Nanobody variants against a bacterial lipocalin-like domain-containing protein

Target, a bacterial lipocalin-like domain-containing protein: MKWILALMAVSALTASAADISGNWKATAEGPNGAMERTFVFKVEGNKVTGESNSSMMGKSTISDGKVEGDTVTFTLNGKFGDQEVKLNYKGKINGNEIKFSSEMAGGGGGGAPIEWTAKKQ

Starting nanobody, numbered sequentially along the chain: QVQLVESGGALVQPGGSLRLSCAASGFTLGWSVIRWYRQAPGKEREWVAGMLYGTNITSYEDSVKGRFTISRDDARNTVYLQMNSLKPEDTAVYYCNVGGRDEYWGQGTQVTVSS

Predicted complex (target, then binder):
Amino acid sequence: MKWILALMAVSALTASAADISGNWKATAEGPNGAMERTFVFKVEGNKVTGESNSSMMGKSTISDGKVEGDTVTFTLNGKFGDQEVKLNYKGKINGNEIKFSSEMAGGGGGGAPIEWTAKKQ
Amino acid sequence: QVQLVESGGALVQPGGSLRLSCAASGFTLGWSVIRWYRQAPGKEREWVAGMLYGTNITSYEDSVKGRFTISRDDARNTVYLQMNSLKPEDTAVYYCNVGGRDEYWGQGTQVTVSS
Repeated sequence: MKWILALMAVSALTASAADISGNWKATAEGPNGAMERTFVFKVEGNKVTGESNSSMMGKSTISDGKVEGDTVTFTLNGKFGDQEVKLNYKGKINGNEIKFSSEMAGGGGGGAPIEWTAKKQ
Repeated sequence: QVQLVESGGALVQPGGSLRLSCAASGFTLGWSVIRWYRQAPGKEREWVAGMLYGTNITSYEDSVKGRFTISRDDARNTVYLQMNSLKPEDTAVYYCNVGGRDEYWGQGTQVTVSS
């Protein structure tokens, strides 16, 4: 009885990663209204790949993406003029919603992280 | 009402310096992408410099690198373009552009570099 419950708890801690594959639309409240970004995720095991688009930076690609339990992390790689831009994303998955926090890799700029709400499309 | 107002354009000699300002009202610069453009007579408008919101990431057109510096003052809601070592080919109307969900343009300020 207790061993079955403990085994189920261990299985929950080691359960397969959430499958967030598909199209997602994320919004964040900005100073000039809501900012929007799209994601296309592909999940294989715990690895996450894909890309993102926004009007401010255009197309960005995902690297170092992984999902563990209800947590997803990845780096977005984009450009601004001739400068490479890397953004670190960390998200908590709840069904068809992901709450993301994003910030500059390497901590540049001193700004607060941007908070996003992503909805599966 | 959202407005962008450029100022600081003047007539200067080659080798001189100018500081352009772009004052925003009716919105906060904050998380905006900020760009400077210029348009010389008979030419298309060209990008000069940009700053990615909330960061120290800046980018410049090759012909102005090392001479021009974009900066911001959030308390004044204002963007600057410091222009050093000015050349006759820098003569143009300079425009401030702020992008995000919507895109806004200023009216321009004239810079003339002539002896």

Nothing here has been measured: all structures and all effects on binding are a model's predictions.

The first variant is Arg35Met, in CDR1 of the binder, where the arginine only grazes target Met56. It is predicted to bind more weakly than the starting design, which stays as the incumbent. The model cannot place the variant reliably, so its contacts are unknown. Methionine keeps a long side chain but lacks charge and hydrogen-bond donors, so arginine's polar end may matter here.

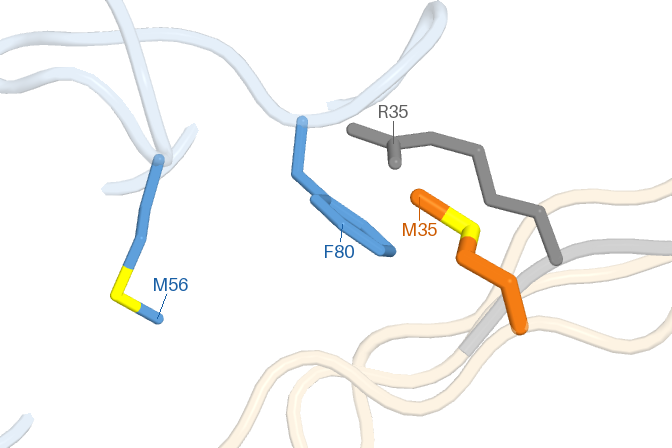
Arg35Met near target Met56 and Phe80, with the old side chain in gray, the new one in orange and target residues in blue. Only one of the repeated predictions is pictured each time, with dashes for its possible hydrogen bonds; the text counts only contacts that most of the models share.

Leu52Phe changes a CDR2 leucine that rests against target Met57 and Phe80. The mutation is predicted to impair binding and is dropped. No dependable pose emerges. Both side chains are hydrophobic, which suggests a problem of shape: a rigid ring may not fit where the branched leucine does.

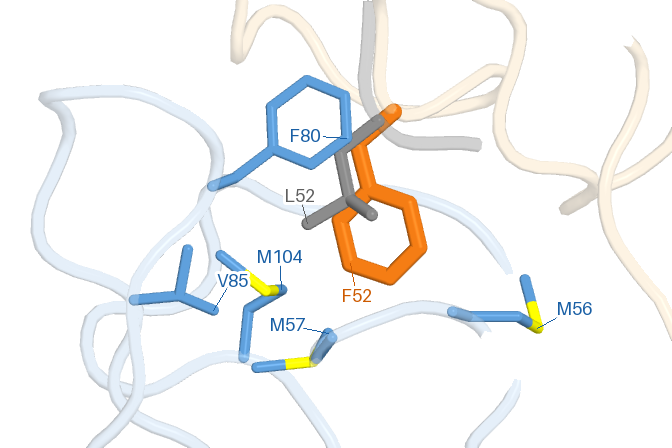
Leu52Phe with target Met56, Met57, Phe80, Val85 and Met104.

Ser59Phe replaces a CDR2 serine that lies against target Phe80 and hydrogen-bonds to both the backbone and side chain of target Asp82. The result is a predicted loss, and the serine stays. The variant's position on the target is uncertain. A wholly nonpolar ring may be a poor neighbor for the aspartate.

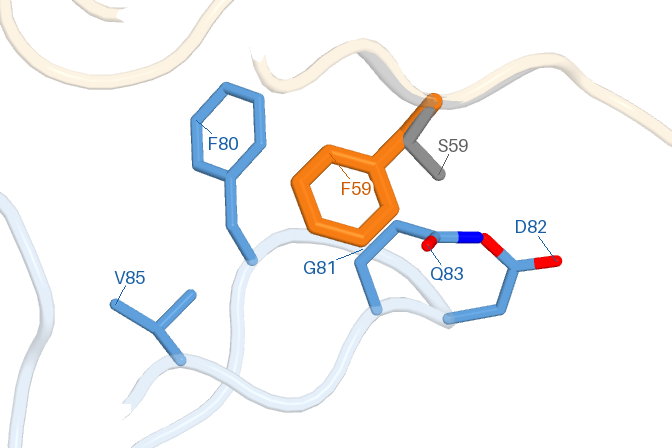
Ser59Phe, laid onto the earlier design's pose, with target Phe80, Gly81, Asp82, Gln83 and Val85.

Ser59Tyr puts a different ring in place of the same serine beside target Phe80 and Asp82. Predicted binding is about unchanged, so the incumbent stands. The tyrosine lies along target Phe80, Gly81 and Asp82, and binder Trp47 now meets target Phe80 and Gly81. However, the serine's hydrogen bonds are gone, and binder Asp62 comes close to the like-charged target Asp82. These changes may cancel. Bulk alone evidently does not explain the phenylalanine result, and tyrosine's hydroxyl may make a ring more acceptable at this polar spot.

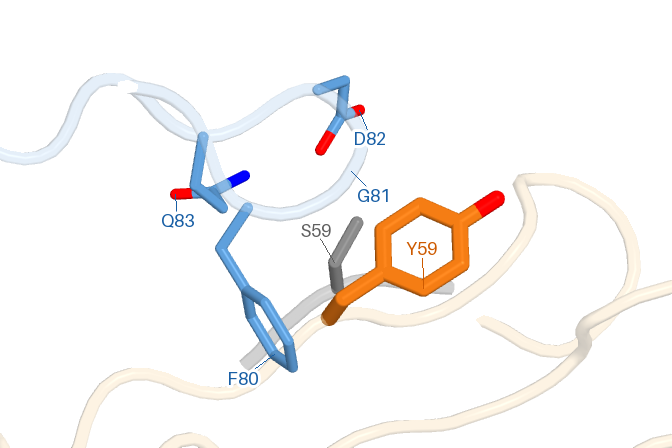
Ser59Tyr with target Phe80, Gly81, Asp82 and Gln83.

Tyr53Thr + Thr58Lys alters CDR2, where Tyr53 has no consistent target contact and Thr58 just brushes target Gln83. The pair makes no real difference to predicted binding and is not kept. Thr53 also stays clear of the target, and Lys58 reaches target Gln83 only lightly, while binder Phe27 loses its contact with target Asn32. Both mutated positions appear peripheral.

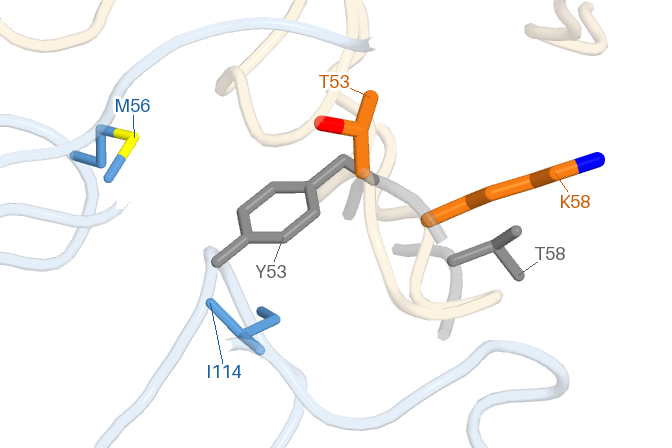
Tyr53Thr + Thr58Lys with target Met56 and Ile114.

Ser59Arg brings a positive charge to the site where serine hydrogen-bonds to target Asp82. This variant is predicted to bind far more weakly and is discarded. A salt bridge might seem likely, but the model finds no trustworthy arrangement of the complex. Framework Lys65 of the binder already pairs with target Asp82, so another long cation may compete with it or be hard to accommodate beside target Phe80.

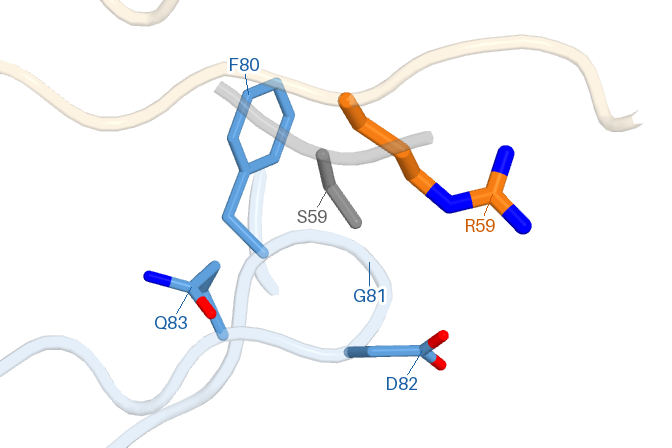
Ser59Arg with target Phe80, Gly81, Asp82 and Gln83.

Arg35Glu reverses the charge of the CDR1 residue that grazes target Met56. A loss is predicted, and the incumbent is retained. Again the binding mode is unresolved. Since both a neutral and an acidic replacement fare worse, arginine's positive charge or hydrogen-bond donors probably contribute more than its light contact suggests.

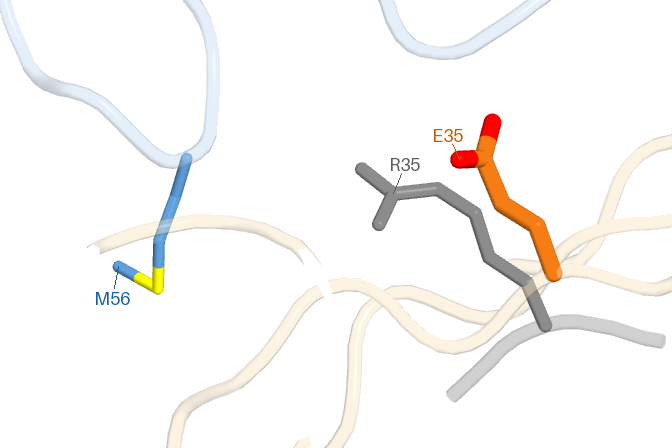
Arg35Glu beside target Met56.

Tyr53His + Ile57Val pairs a change at the non-contacting Tyr53 with the shortening of a CDR2 isoleucine that sits against target Phe80, Gln83, Val85 and Met104. Predicted binding stays about level, and neither mutation is adopted. His53 makes no lasting contact, and Val57 touches the same residues as the isoleucine. A slightly smaller branched side chain seems enough to cover this largely hydrophobic patch.

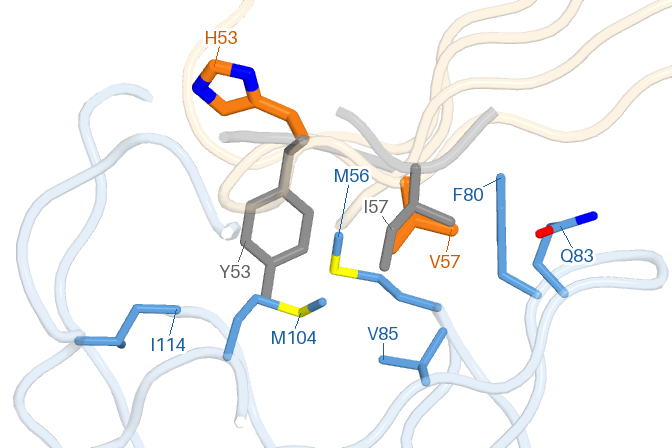
Tyr53His + Ile57Val with target Met56, Phe80, Gln83, Val85, Met104 and Ile114.

Gly54Arg adds a long side chain at a CDR2 position that has only a faint contact with target Gly109. The variant is predicted to bind much more tightly and becomes the incumbent. Arg54 hydrogen-bonds to the backbone of target Ala112 and lies against target Ile114. Elsewhere, binder Arg35 gains a hydrogen bond to the backbone of target Met56 and binder Arg101 settles against target Gly33, although binder Ile57 loses contact with target Phe80. Arginine probably suits this site because it can reach the end of the target's glycine-rich loop, offering a donor to the backbone and an aliphatic stem to the isoleucine.

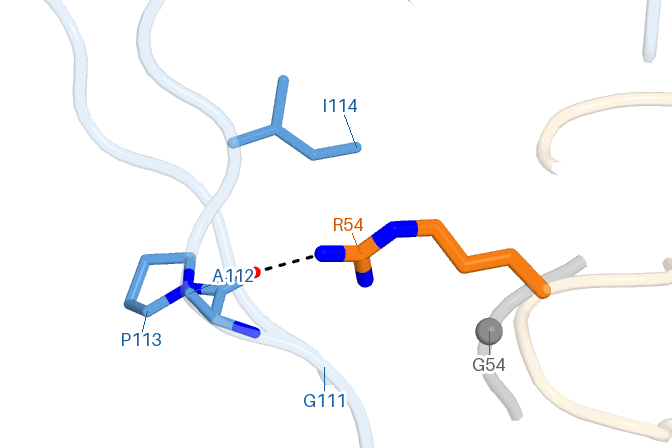
Gly54Arg with target Gly111, Ala112, Pro113 and Ile114.

Arg101Gly removes the CDR3 side chain now resting on target Gly33. It is predicted to impair binding, so Arg101 remains. The glycine only skims target Asn32, Gly33, Ala34 and Met35. Binder Asp102 gains a backbone-to-backbone hydrogen bond with target Asn32, but binder Thr28 loses its own bond to that residue and its contact with target Pro31. The arginine likely helps seat the binder on this loop, and glycine may also make CDR3 more mobile.

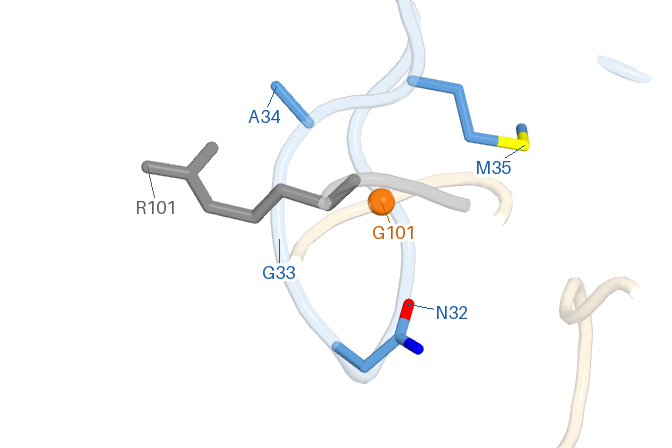
Arg101Gly with target Asn32, Gly33, Ala34 and Met35.

Ser59Ala deletes a hydroxyl that, in this incumbent, hydrogen-bonds to the backbone of target Phe80 and to both backbone and side chain of target Asp82. The predicted effect is neutral, and serine is kept. Alanine still touches target Phe80 but makes none of those bonds, and binder Thr28 slips off target Pro31. The hydrogen bonds therefore seem dispensable, and the losses with phenylalanine and arginine more likely reflect what those side chains introduce.

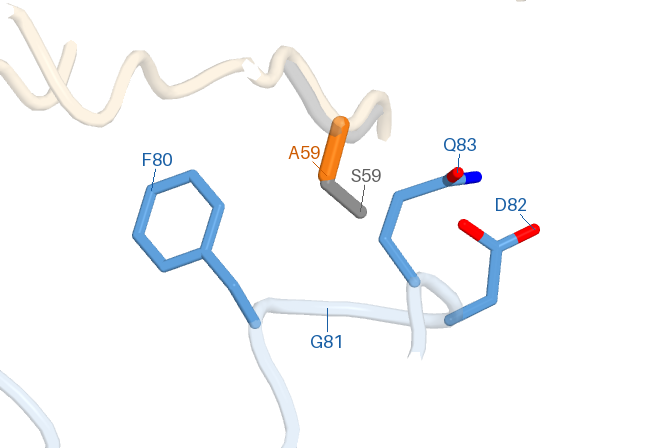
Ser59Ala with target Phe80, Gly81, Asp82 and Gln83.

Ser32Thr + Thr58Ile changes a CDR1 serine with no stable target contact and the CDR2 threonine that brushes target Gln83. Together they give a predicted gain, and this variant takes over as the incumbent. Thr32 lightly touches target Asn32 and Met56, while Ile58 remains at the fringe of target Gln83. Such marginal contacts do not explain the gain, and neither mutation can be credited alone.

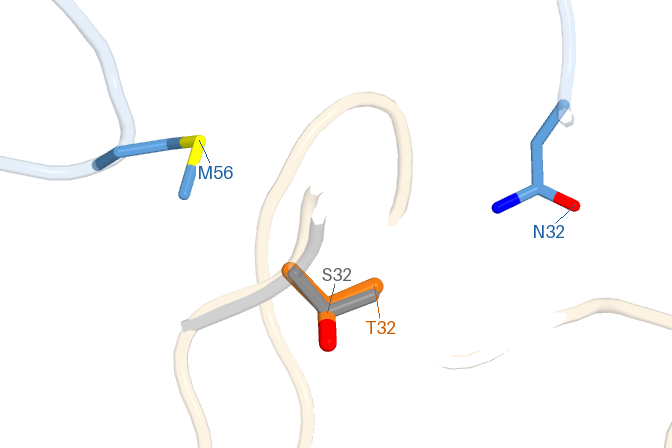
Ser32Thr, from the Ser32Thr + Thr58Ile variant, with target Asn32 and Met56.

Thr32Ser + Ile34Lys undoes the CDR1 threonine near target Asn32 and Met56 and replaces a nearby isoleucine that scarcely reaches target Phe80. A large loss is predicted, and both mutations are set aside. Neither new residue keeps a regular target contact. Binder Trp31 loses target Glu29 and Ile114, and binder Arg101 loses target Gly33. New contacts, of binder Phe27, Leu52 and Tyr53 with target Asn32, Val85 and Met56 respectively, do not compensate. Position 34 usually points into a nanobody's core, where a charge could distort CDR1, but this variant does not separate the lysine's effect from the reversion's.

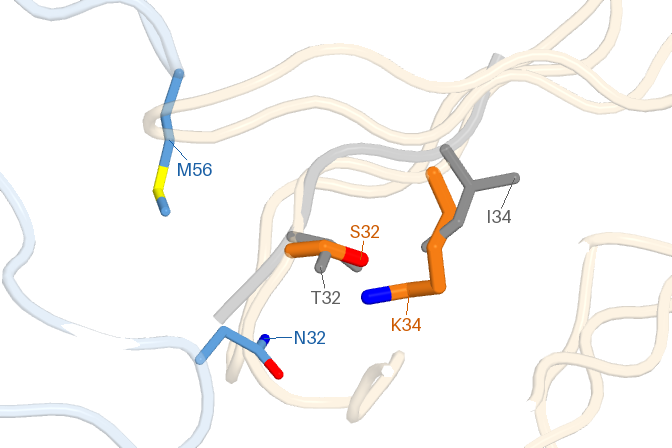
Thr32Ser + Ile34Lys with target Asn32 and Met56.

Gly100Ser modifies a CDR3 glycine whose backbone hydrogen-bonds to target Ser55. The model predicts weaker binding, leaving the incumbent in place. Ser100 lacks that bond and makes only glancing contact with target Met35, Ser55 and Met56. Binder Thr28 and Arg101 come away from target Pro31 and Gly33, while binder Phe27 regains target Asn32. The loop may need glycine's small size or backbone freedom to sit properly.

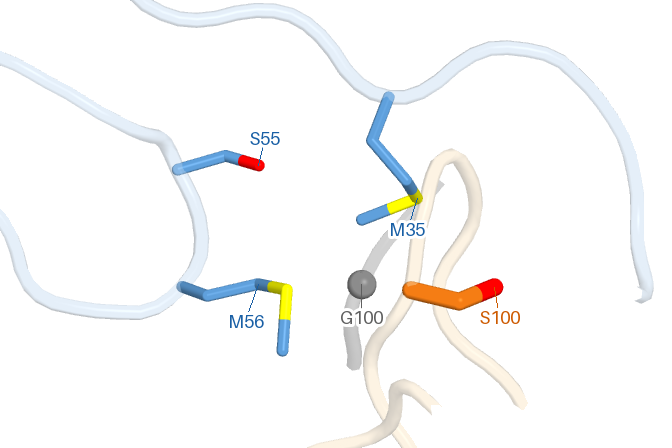
Gly100Ser with target Met35, Ser55 and Met56.

Trp31Asp swaps out a CDR1 tryptophan that spreads across target Ala28, Glu29, Gly30, Pro31, Met35 and Ile114. Binding is predicted to be much weaker, and the tryptophan is retained. Asp31 reaches only target Pro31 and Met35. The likely cost is the loss of a broad ring over a mostly nonpolar surface, compounded by a negative charge that is hard to bury there.

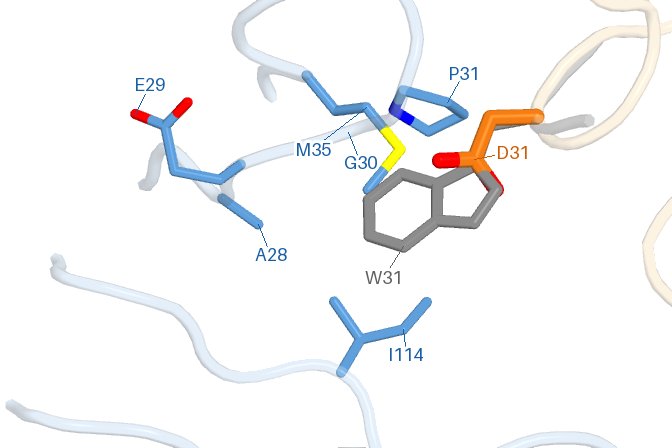
Trp31Asp with target Ala28, Glu29, Gly30, Pro31, Met35 and Ile114.

Gly99Asn gives a side chain to a CDR3 position with no persistent target contact. It is predicted to improve binding and is carried forward. Asn99 hydrogen-bonds to the backbone of target Ser55, while binder Gly100 gives up its bond to that residue. Since one bond replaces another, the gain may come from better geometry or from a less flexible CDR3.

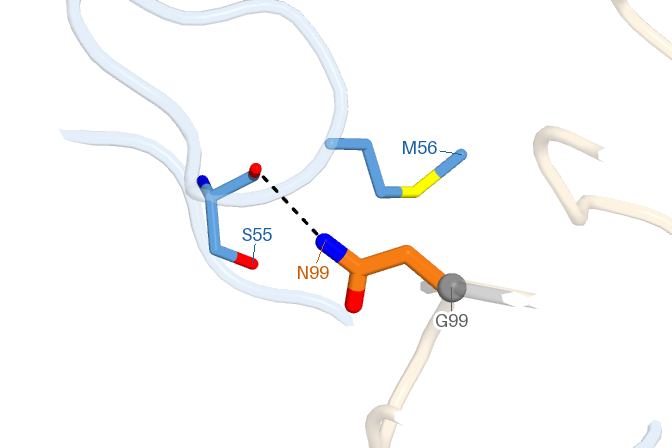
Gly99Asn with target Ser55 and Met56.

The best design overall is this last incumbent, carrying Ser32Thr + Gly54Arg + Thr58Ile + Gly99Asn. It is predicted to bind much more tightly than the starting nanobody, and its interface is modelled with confidence.

Final nanobody: QVQLVESGGALVQPGGSLRLSCAASGFTLGWTVIRWYRQAPGKEREWVAGMLYRTNIISYEDSVKGRFTISRDDARNTVYLQMNSLKPEDTAVYYCNVNGRDEYWGQGTQVTVSS

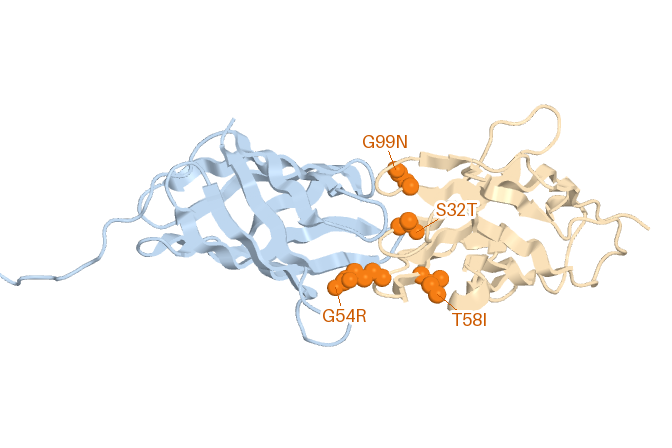
The whole final complex, with the target in pale blue, the binder in pale orange and side chains that differ from the start as orange spheres.

The predictions favor a binder that covers this target's nonpolar surfaces with well-fitted side chains. Binder position 31 calls for a broad aromatic, tryptophan here, over target Glu29 to Pro31, Met35 and Ile114. Binder Val33, Leu52, Thr55 and Ile57 together cover target Met56, Met57, Phe80, Val85 and Met104. Leucine is preferred to phenylalanine at 52, while valine appears acceptable at 57.

Around these surfaces, the predictions favor hydrogen bonds to the backbone of the target's loops: from binder Arg54 to target Ala112, binder Arg35 to target Met56, and binder Asn99 to target Ser55. Binder Thr28 and Arg101 hold the target loop from Pro31 to Gly33, and binder Lys65 pairs with target Asp82. Nearby, binder position 59 accepts serine, alanine or tyrosine. Position 53 seems permissive, and Thr32 and Ile58 are supported only as a pair.

The changes to avoid, on these predictions, are aspartate at binder position 31, methionine or glutamate at 35, phenylalanine at 52, phenylalanine or especially arginine at 59, serine at 100 and glycine at 101. A charge at 34 is also suspect, though it was tried only alongside another mutation.